# A minibinder for an ArsR family regulator: reviewing the interface

The surface covered by the binder is a small patch of mixed character: short β-strands bearing isoleucines, serines and threonines, bordered by polar loops and the start of a helix. It belongs to an ArsR family transcriptional regulator from Hyphomicrobiales, and the sequence used may represent one domain of that protein.

Target: MNLGVDWEQVRRERARLVILRALAEQLNGSLDSSILEEVLPLSAIREDQPWIREQLKYLEKMDAIKLTVSESIMIATLTKRGRRHIDRDIAIEGVTRPPMLGE

Starting binder, 68 residues: MTEEEEEIKRRYSNFFILFFRMLKEGSSTIDELIRLFKPVVSNTLGDDPELREEAVRFFRRELERRLQ

Predicted complex (target, then binder):
């Protein structure tokens, strides 16, 4: 039973946060789309490349990342705005807000 | 290897691994990977064009060495 919750949107918003966090863990703030297919399952999000690329395009639209694109791969780089969302300095629409706790 | 080259290698190690894999699989050429790498360097190393060019030259040299 779907109790009025758009679970697909919740799933997209969670994935977007997971992506931003994964980028923030890199010294260069950047990861490619193929490695993200391996990262997301660690948070129980198993989706294919077209789905992941949709999330990356949304994050670029919101200026949370910059994309460098070729036919074979898409590279995402975290922006200052994306890092501010992770730090809870701003709230980017369509991205889950990071939890407050260090718990 | 210079101290700057060691830092570049450490900072971009995830891309060295990725690009070596893409070369090994035959899915890309070094020229294509360098064209992809240049915007990444521009987005991540700031506004020092000499440092950015040095990073790109080092990266190309390492990819070429790996193919030998």
């Amino acid at each position: 039973m779907n109790l009025g919750v758009d679970w697909e949107q919740v799933r997209r918003e969670r994935a977007r946060l997971v992506i931003l966090r994964a980028l923030a863990e890199q010294l260069n703030g950047s990861l490619d789309s193929s490695i993200l297919e391996e990262v997301l399952p660690l948070s129980a999000i198993r989706e294919d490349q077209p789905w992941i690329r949709e999330q990356l395009k949304y994050l670029e639209k919101m200026d949370a990342i910059k994309l460098t694109v070729s036919e074979s791969i898409m590279i995402a780089t975290l922006t200052k705005r994306g890092r501010r969302h992770i730090d809870r300095d701003i709230a980017i629409e369509g991205v889950t807000r990071p939890p407050m706790l260090g718990e | 290897m210079t101290e700057e080259e060691e830092e570049i290698k450490r900072r971009y190690s995830n891309f060295f691994i990725l690009f070596f894999r893409m070369l090994k699989e035959g899915s890309s050429t070094i020229d294509e990977l360098i064209r992809l790498f240049k915007p990444v360097v521009s987005n991540t190393l700031g506004d020092d064009p000499e440092l950015r060019e040095e990073a790109v030259r080092f990266f190309r040299r390492e990819l070429e060495r790996r193919l030998q």

All structures and binding changes described here came from computation, and none from laboratory measurement.

At the start, the binder laid two helices across this patch. Helix 1 ran from the target's Asn28 and Ser30 toward its Asp32, Ile73 and Ile75, while helix 2 lay over target Thr68, Ile73, Ile75 and Thr77. Each candidate was made by mutating the running best, initially this starting binder, and was judged against it.

## Helix 1 and the target's Asn28 loop

Consider Asn14→Pro + Met22→Asn + Leu36→Ile, which was predicted to worsen binding. Binder Asn14 had hydrogen-bonded to target Asn28 and the backbone of Ser30, whereas proline made no steady contact. The new Asn22 added a hydrogen bond to target Ser72, and Ile36 traded target Ile75 for Ser70. Proline, which also disrupts helical backbone bonding, was the likeliest culprit, though it was not tested alone.

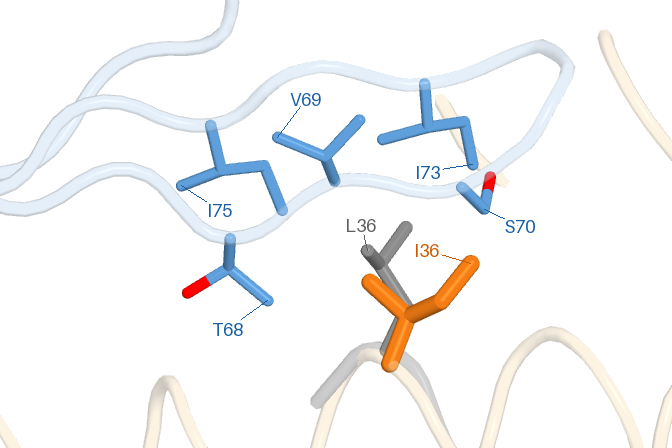
Leu36→Ile beside target Thr68, Ser70, Ile73 and Ile75, with the old side chain gray, the new one orange and target residues blue. Each close-up shows one of several predicted models, with close polar atoms joined by dashes; a bond that most other predictions lack is treated as absent in the text.

The Arg11→Leu + Phe15→Trp + Leu18→Phe + Phe19→His candidate was expected to associate far less readily than the running best, and it could not be placed reliably on the target. Binder Phe15, Leu18 and Phe19 had between them covered target Asn28, Ser30, Asp32, Ile73 and Ile75. Larger rings at 15 and 18 may have crowded that surface, while histidine offered Ile75 a more polar partner.

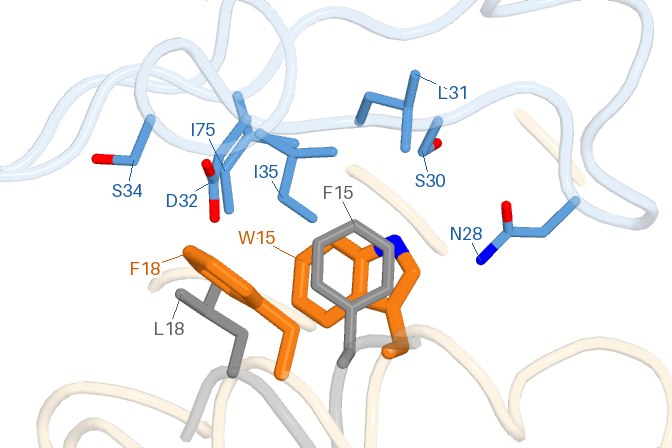
Phe15→Trp and Leu18→Phe near target Asn28, Ser30, Asp32 and Ile75.

With Arg10→Ile, the binder was predicted to bind about as before. Both side chains only grazed target Leu27, so replacing a charge with a hydrophobic group apparently mattered little at this edge. The starting binder remained the running best.

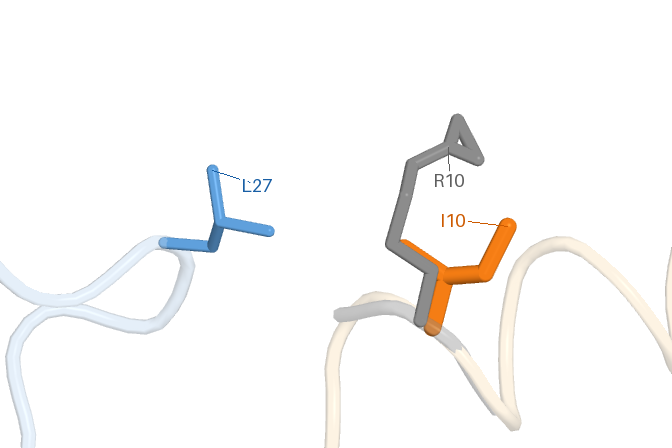
Arg10→Ile next to target Leu27.

Tyr12→Asn + Phe15→Glu + Arg21→Lys + Leu36→Ile appeared highly detrimental to predicted binding, and no dependable complex emerged. Binder Tyr12 and Phe15 had both rested against target Asn28, with Phe15 also reaching Ser30 and Ile75. Losing both rings and putting a charge near Ile75 was plausibly costly. Binder Arg21 had hardly reached target Ser34.

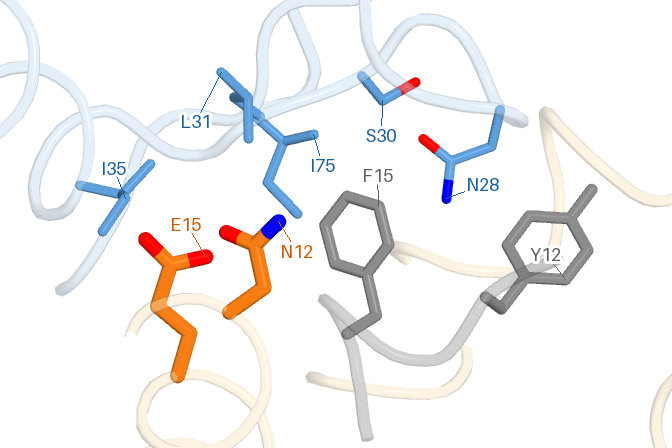
Phe15→Glu and Tyr12→Asn overlaid on the earlier pose, near target Asn28, Ser30 and Ile75.

The computed outcome of Arg11→Tyr + Phe15→Met + Ser28→Asp + Leu36→Ser was a large loss of binding, with the binder's position left uncertain. Binder Leu36 had covered target Thr68, Ile73 and Ile75, a job for which serine is small and polar. The aspartate also brought negative charge toward the loop carrying target Glu71. Either could have contributed.

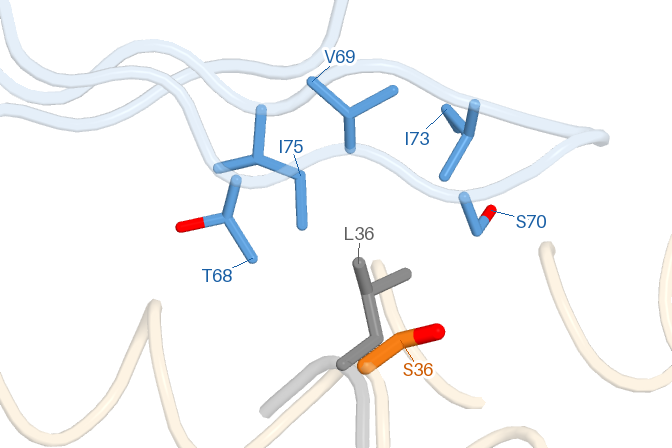
Leu36→Ser overlaid on the earlier pose, facing target Thr68, Ile73 and Ile75.

For Asn14→Arg, the prediction was sharply weakened binding relative to the running best. This single mutation was enough to leave the binder without a credible pose. The short asparagine had hydrogen-bonded to target Asn28 and the Ser30 backbone, and a long, charged arginine probably could not be accommodated so close to the target.

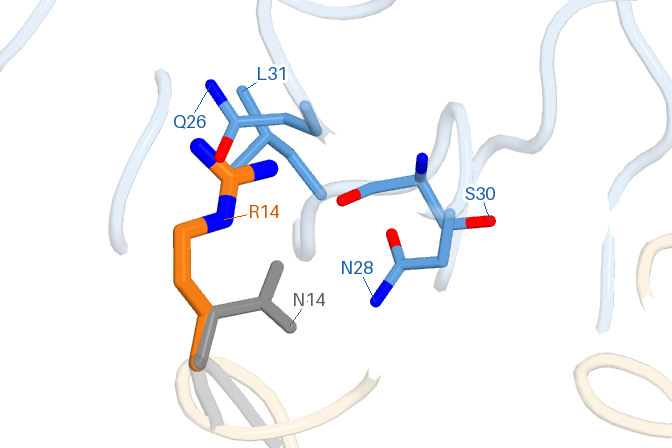
Asn14→Arg overlaid on the earlier pose, near target Gln26, Asn28, Ser30 and Leu31.

## The target's strands and the Ser70 to Ile73 turn

Phe15→Gln + Leu36→Ile + Asn43→Tyr was predicted to improve binding greatly, and it became the running best. Where the phenylalanine had only made packing contacts, Gln15 hydrogen-bonded to target Asn28 and the Ser30 backbone. Binder Asn14 gave up its bonds to those partners and turned to target Gln26. An amide can both donate and accept hydrogen bonds, which suits this polar stretch.

On helix 2, Ile36 kept target Ile73 and exchanged Thr68 and Ile75 for Ser70, while binder Val40 picked up Thr68. Tyr43 reached target Lys66 as well as Thr77. The gain could not be assigned to any one of the three mutations.

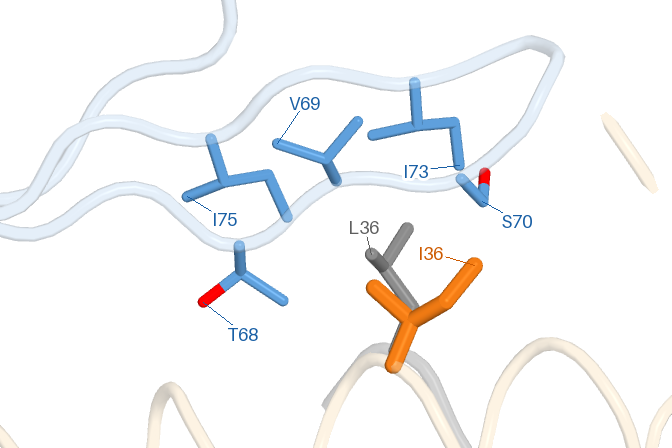
Leu36→Ile beside target Thr68, Ser70, Ile73 and Ile75.

The Met22→Asn candidate was modelled as associating more readily than the running best, and it was carried forward. Methionine had only leaned on target Ile73. Asparagine kept that contact and hydrogen-bonded to target Ser72, as binder Ser28 now did too. A short polar side chain seemed well suited to this turn, and its success alone strengthened the suspicion against Pro14 in the first candidate.

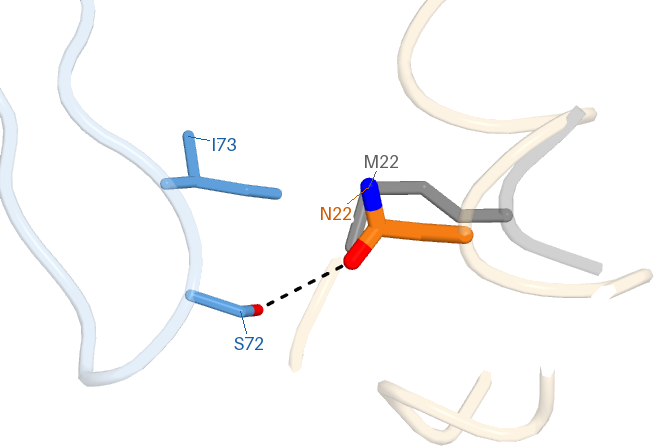
Met22→Asn beside target Ser72 and Ile73.

Given Tyr12→Asn + Gln15→Glu + Pro39→Gly + Tyr43→Asn, the binder was expected to bind far less readily, and it had no well-defined placement. Glutamate matches glutamine in shape, but its charged side chain cannot donate a hydrogen bond, which may have undone the pairing with target Asn28 and Ser30. The other mutations shrank side chains that had touched target Asn28, Thr68, Lys66 and Thr77.

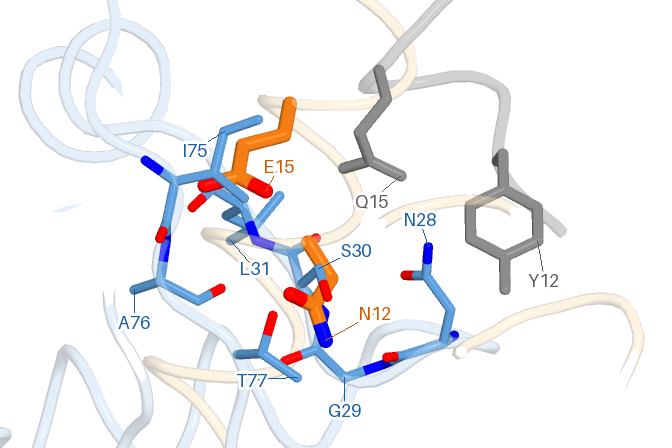
Gln15→Glu and Tyr12→Asn overlaid on the earlier pose, near target Asn28, Ser30 and Ile75.

Arg11→Tyr + Tyr12→Phe + Ser28→Lys + Tyr43→Asn appeared beneficial to predicted binding and became the running best. Tyr11 preserved the backbone hydrogen bond and packing with target Asn28 and added contact with Leu27, while Phe12 only skimmed Asn28. In the binder's loop, Lys28 replaced serine's bond to target Ser72 with a hydrogen bond to Ser70, a salt bridge to Glu71 and packing on Ile73. Lysine's long aliphatic stem and charged tip plausibly matched that combination.

The restored Asn43 still touched target Lys66 and Thr77, suggesting that the ring was dispensable. Binder Gln15 gained contact with target Ile75, while binder residues 10, 14 and 18 lost packing on target Leu27, Leu31 and Ile73, respectively. Binder Asn22 now merely brushed target Ile73. Again, no mutation was isolated.

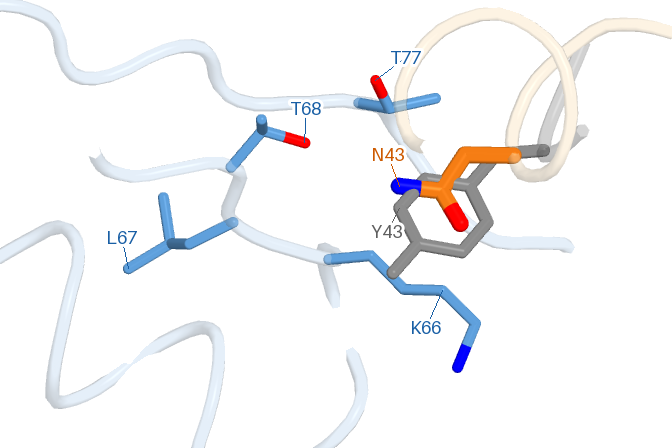
Tyr43→Asn beside target Lys66, Thr68 and Thr77.

## Helix 2 and the binder's loops

The predicted outcome of Tyr11→Trp + Val40→Ala + Asn43→Gln was a steep loss of binding, without a trustworthy pose. Binder Val40 had spanned target Thr68 and Ile75, and alanine may have left a gap there. The larger residues at 11 and 43 might also have fitted poorly against the target's Leu27 loop and its Lys66 and Thr77.

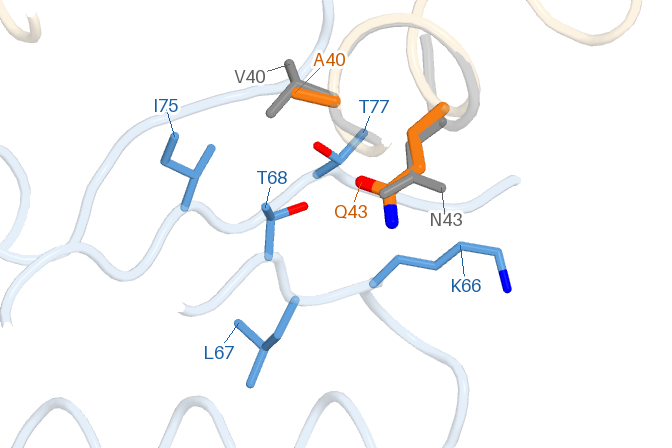
Asn43→Gln and Val40→Ala overlaid on the earlier pose, near target Lys66, Thr68, Ile75 and Thr77.

Arg21→Lys + Pro39→Lys + Leu45→Glu left computed binding essentially unchanged and was not retained. Position 21 stayed clear of the target, and Lys39 lay against target Thr68 as proline had. Glu45, unlike leucine, touched target Lys80 and hydrogen-bonded to its backbone, while binder Asn43 gained a bond to target Thr68. The contacts did not explain why these additions brought no benefit.

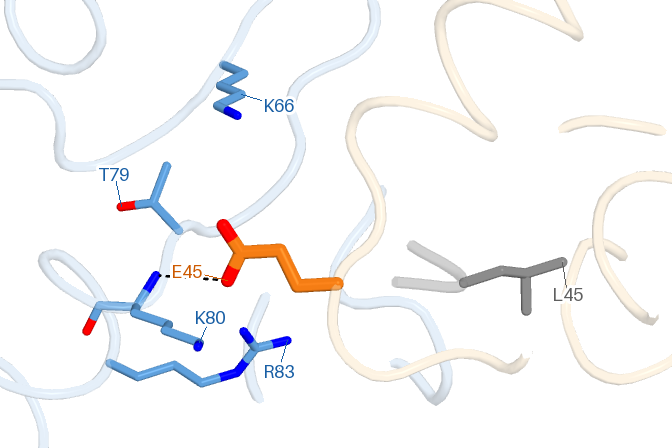
Leu45→Glu near target Lys66, Thr79, Lys80 and Arg83, with the earlier binder overlaid on the new pose.

Phe12→Val + Asn22→His + Lys28→Arg + Val40→Leu was predicted to worsen binding severely, and the model offered no reliable arrangement. Arginine kept the charge of binder Lys28, but its broad, flat tip may not have fitted among target Ser70, Glu71 and Ile73. Leucine added bulk over target Thr68 and Ile75. Binder residues 12 and 22 had made only marginal contact.

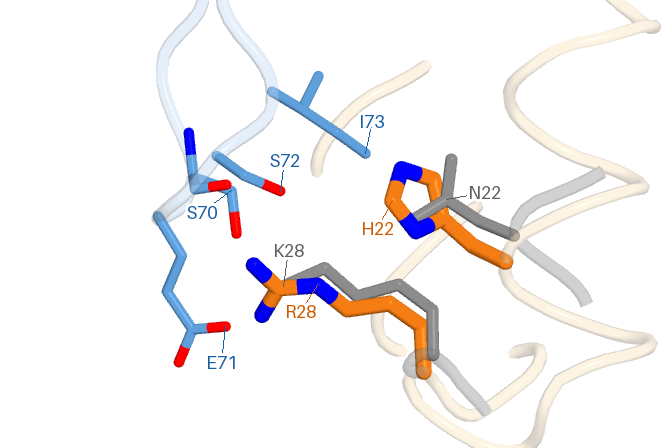
Lys28→Arg and Asn22→His overlaid on the earlier pose, near target Ser70, Glu71, Ser72 and Ile73.

## The contact face of helix 1 and its neighbors

The Tyr11→Ile + Gln15→Arg + Asn22→Asp candidate was expected to associate much less readily than the running best, and its pose was unresolved. Binder Gln15 had fitted between target Asn28, Ser30 and Ile75. Arginine is longer and its side chain only donates hydrogen bonds, so it probably could not substitute. Isoleucine also removed the ring that had met target Leu27.

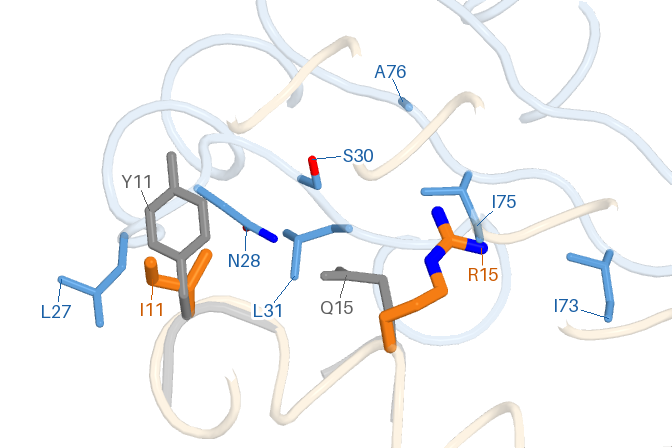
Gln15→Arg and Tyr11→Ile overlaid on the earlier pose, near target Leu27, Asn28, Ser30 and Ile75.

With Arg10→Lys + Tyr11→Arg + Gln15→Arg + Leu18→Met, the binder was predicted to bind far less readily, with no convincing complex. Arginine had served at position 11 in earlier running bests, so suspicion fell more on Arg15. Methionine might also have loosened the fit that binder Leu18 had against target Asp32 and Ile75.

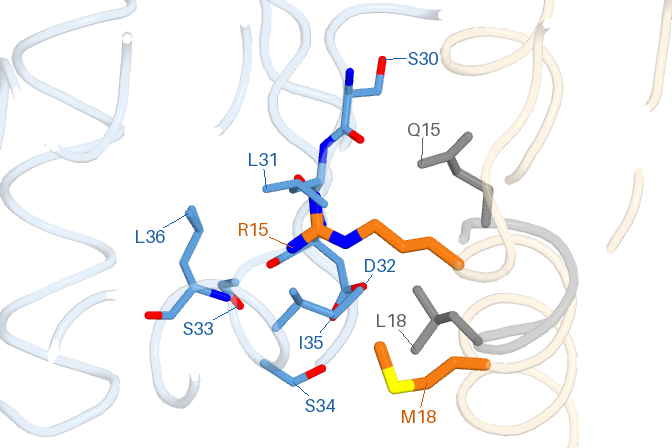
Gln15→Arg and Leu18→Met overlaid on the earlier pose, near target Ser30, Leu31, Asp32 and Ile35.

Tyr11→Arg + Asn14→Gln + Phe19→Leu + Ile36→Met appeared strongly detrimental to modelled binding, leaving the placement in doubt. Binder Asn14 had bonded to target Gln26 and touched Ile35, and even glutamine's modest extra length may have been too much. The replacements at 19 and 36 reshaped the hydrophobic cover over target Ile75 and Ile73, so the cause stayed open.

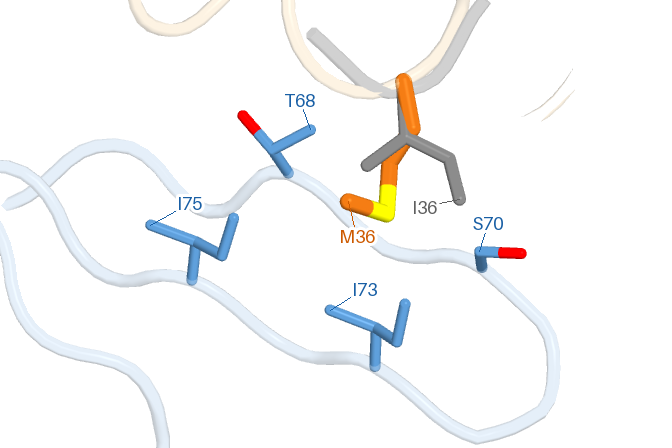
Ile36→Met facing target Thr68, Ser70, Ile73 and Ile75.

The expected outcome of Gln15→Pro + Leu18→Asn + Asn22→Phe was a major loss of binding, and no secure pose was found. Proline removed the amide that had bonded to target Asn28 and Ser30, and it probably distorted helix 1. Asn18 put a polar group where leucine had covered target Ile75, while Phe22 added bulk near target Ile73.

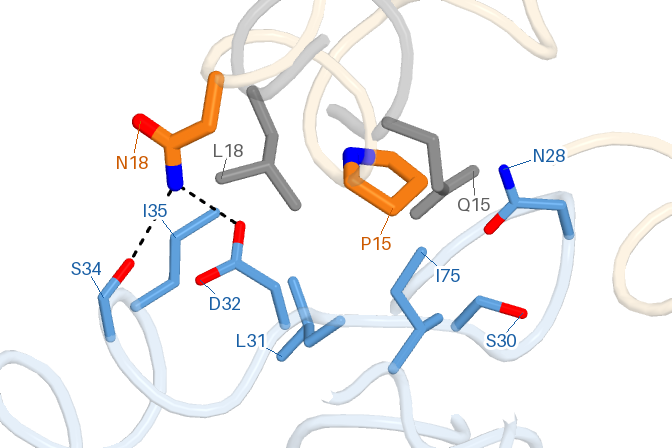
Gln15→Pro and Leu18→Asn near target Asn28, Ser30, Asp32 and Ile75.

For Phe19→Val + Lys28→Arg + Pro39→Gly + Thr44→Ile, predicted binding was greatly weakened, with no dependable orientation. Valine and glycine offered less surface to target Ile75 and Thr68, and isoleucine removed a hydroxyl beside target Asn28. Arg28 had now appeared in two heavy losses, although never alone.

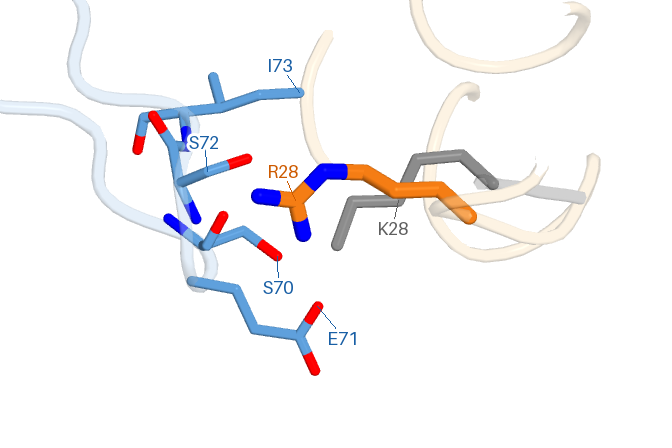
Lys28→Arg overlaid on the earlier pose, near target Ser70, Glu71 and Ile73.

Ile17→Thr was predicted to leave binding much as it was, and the running best stood. Neither side chain made steady contact with the target, which probably explained the tolerance. Binder Asn14 regained contact with target Leu31, to no evident advantage.

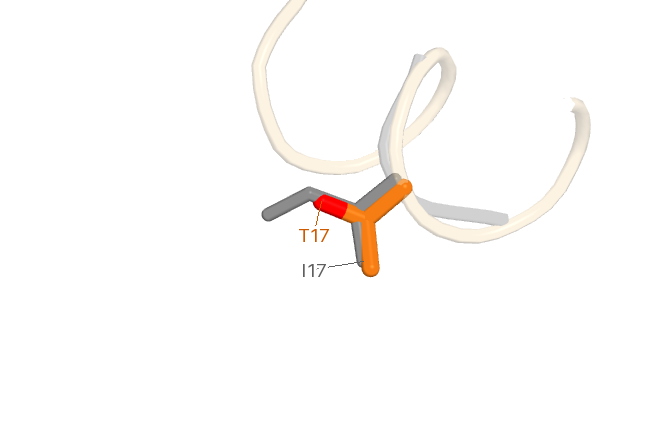
Ile17→Thr, with no target residue close enough to be drawn.

## The interface as a whole

The best design overall carried Arg11→Tyr + Tyr12→Phe + Phe15→Gln + Met22→Asn + Ser28→Lys + Leu36→Ile, with position 43 back at asparagine. It was predicted to bind far better than the starting binder, and its interface was modelled with confidence.

Best design: MTEEEEEIKRYFSNQFILFFRNLKEGSKTIDELIRIFKPVVSNTLGDDPELREEAVRFFRRELERRLQ

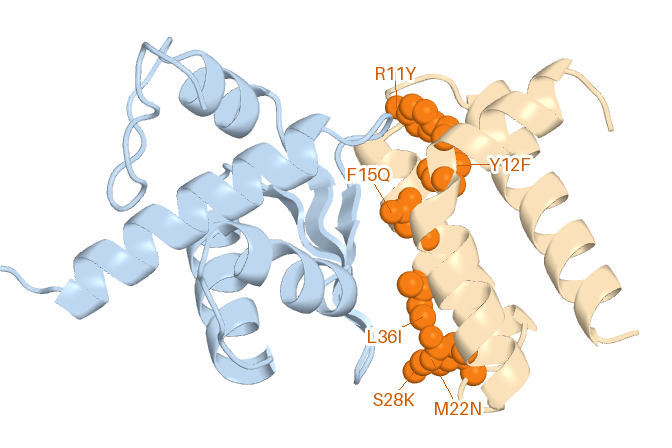
The whole complex, with the target pale blue, the binder pale orange and side chains that differ from the start as orange spheres.

## What this target wants from a binder

The predictions favored a hydrophobic center with well-fitted polar groups on either side. At the center, binder Leu18, Phe19 and Val40 covered target Ile75, and Ile36 covered target Ile73. On one side, binder Gln15 supplied a neutral amide for target Asn28 and the Ser30 backbone, the short Asn14 bonded to target Gln26, and Tyr11 and Thr44 lay against the same loop. On the other, binder Lys28 provided reach and positive charge for target Ser70 and Glu71. Asparagine was favored over methionine at binder position 22, although its bond to target Ser72 did not persist.

The predictions argued most directly against arginine at binder position 14. On weaker evidence, from combined mutations, they disfavored proline at 14 or 15, charge or extra bulk at 15, arginine at 28, and smaller or more polar residues in the hydrophobic center. Binder positions 10, 17, 21, 39 and 45 accepted some substitutions with little predicted effect, and additional contacts at the rim did not by themselves improve the design.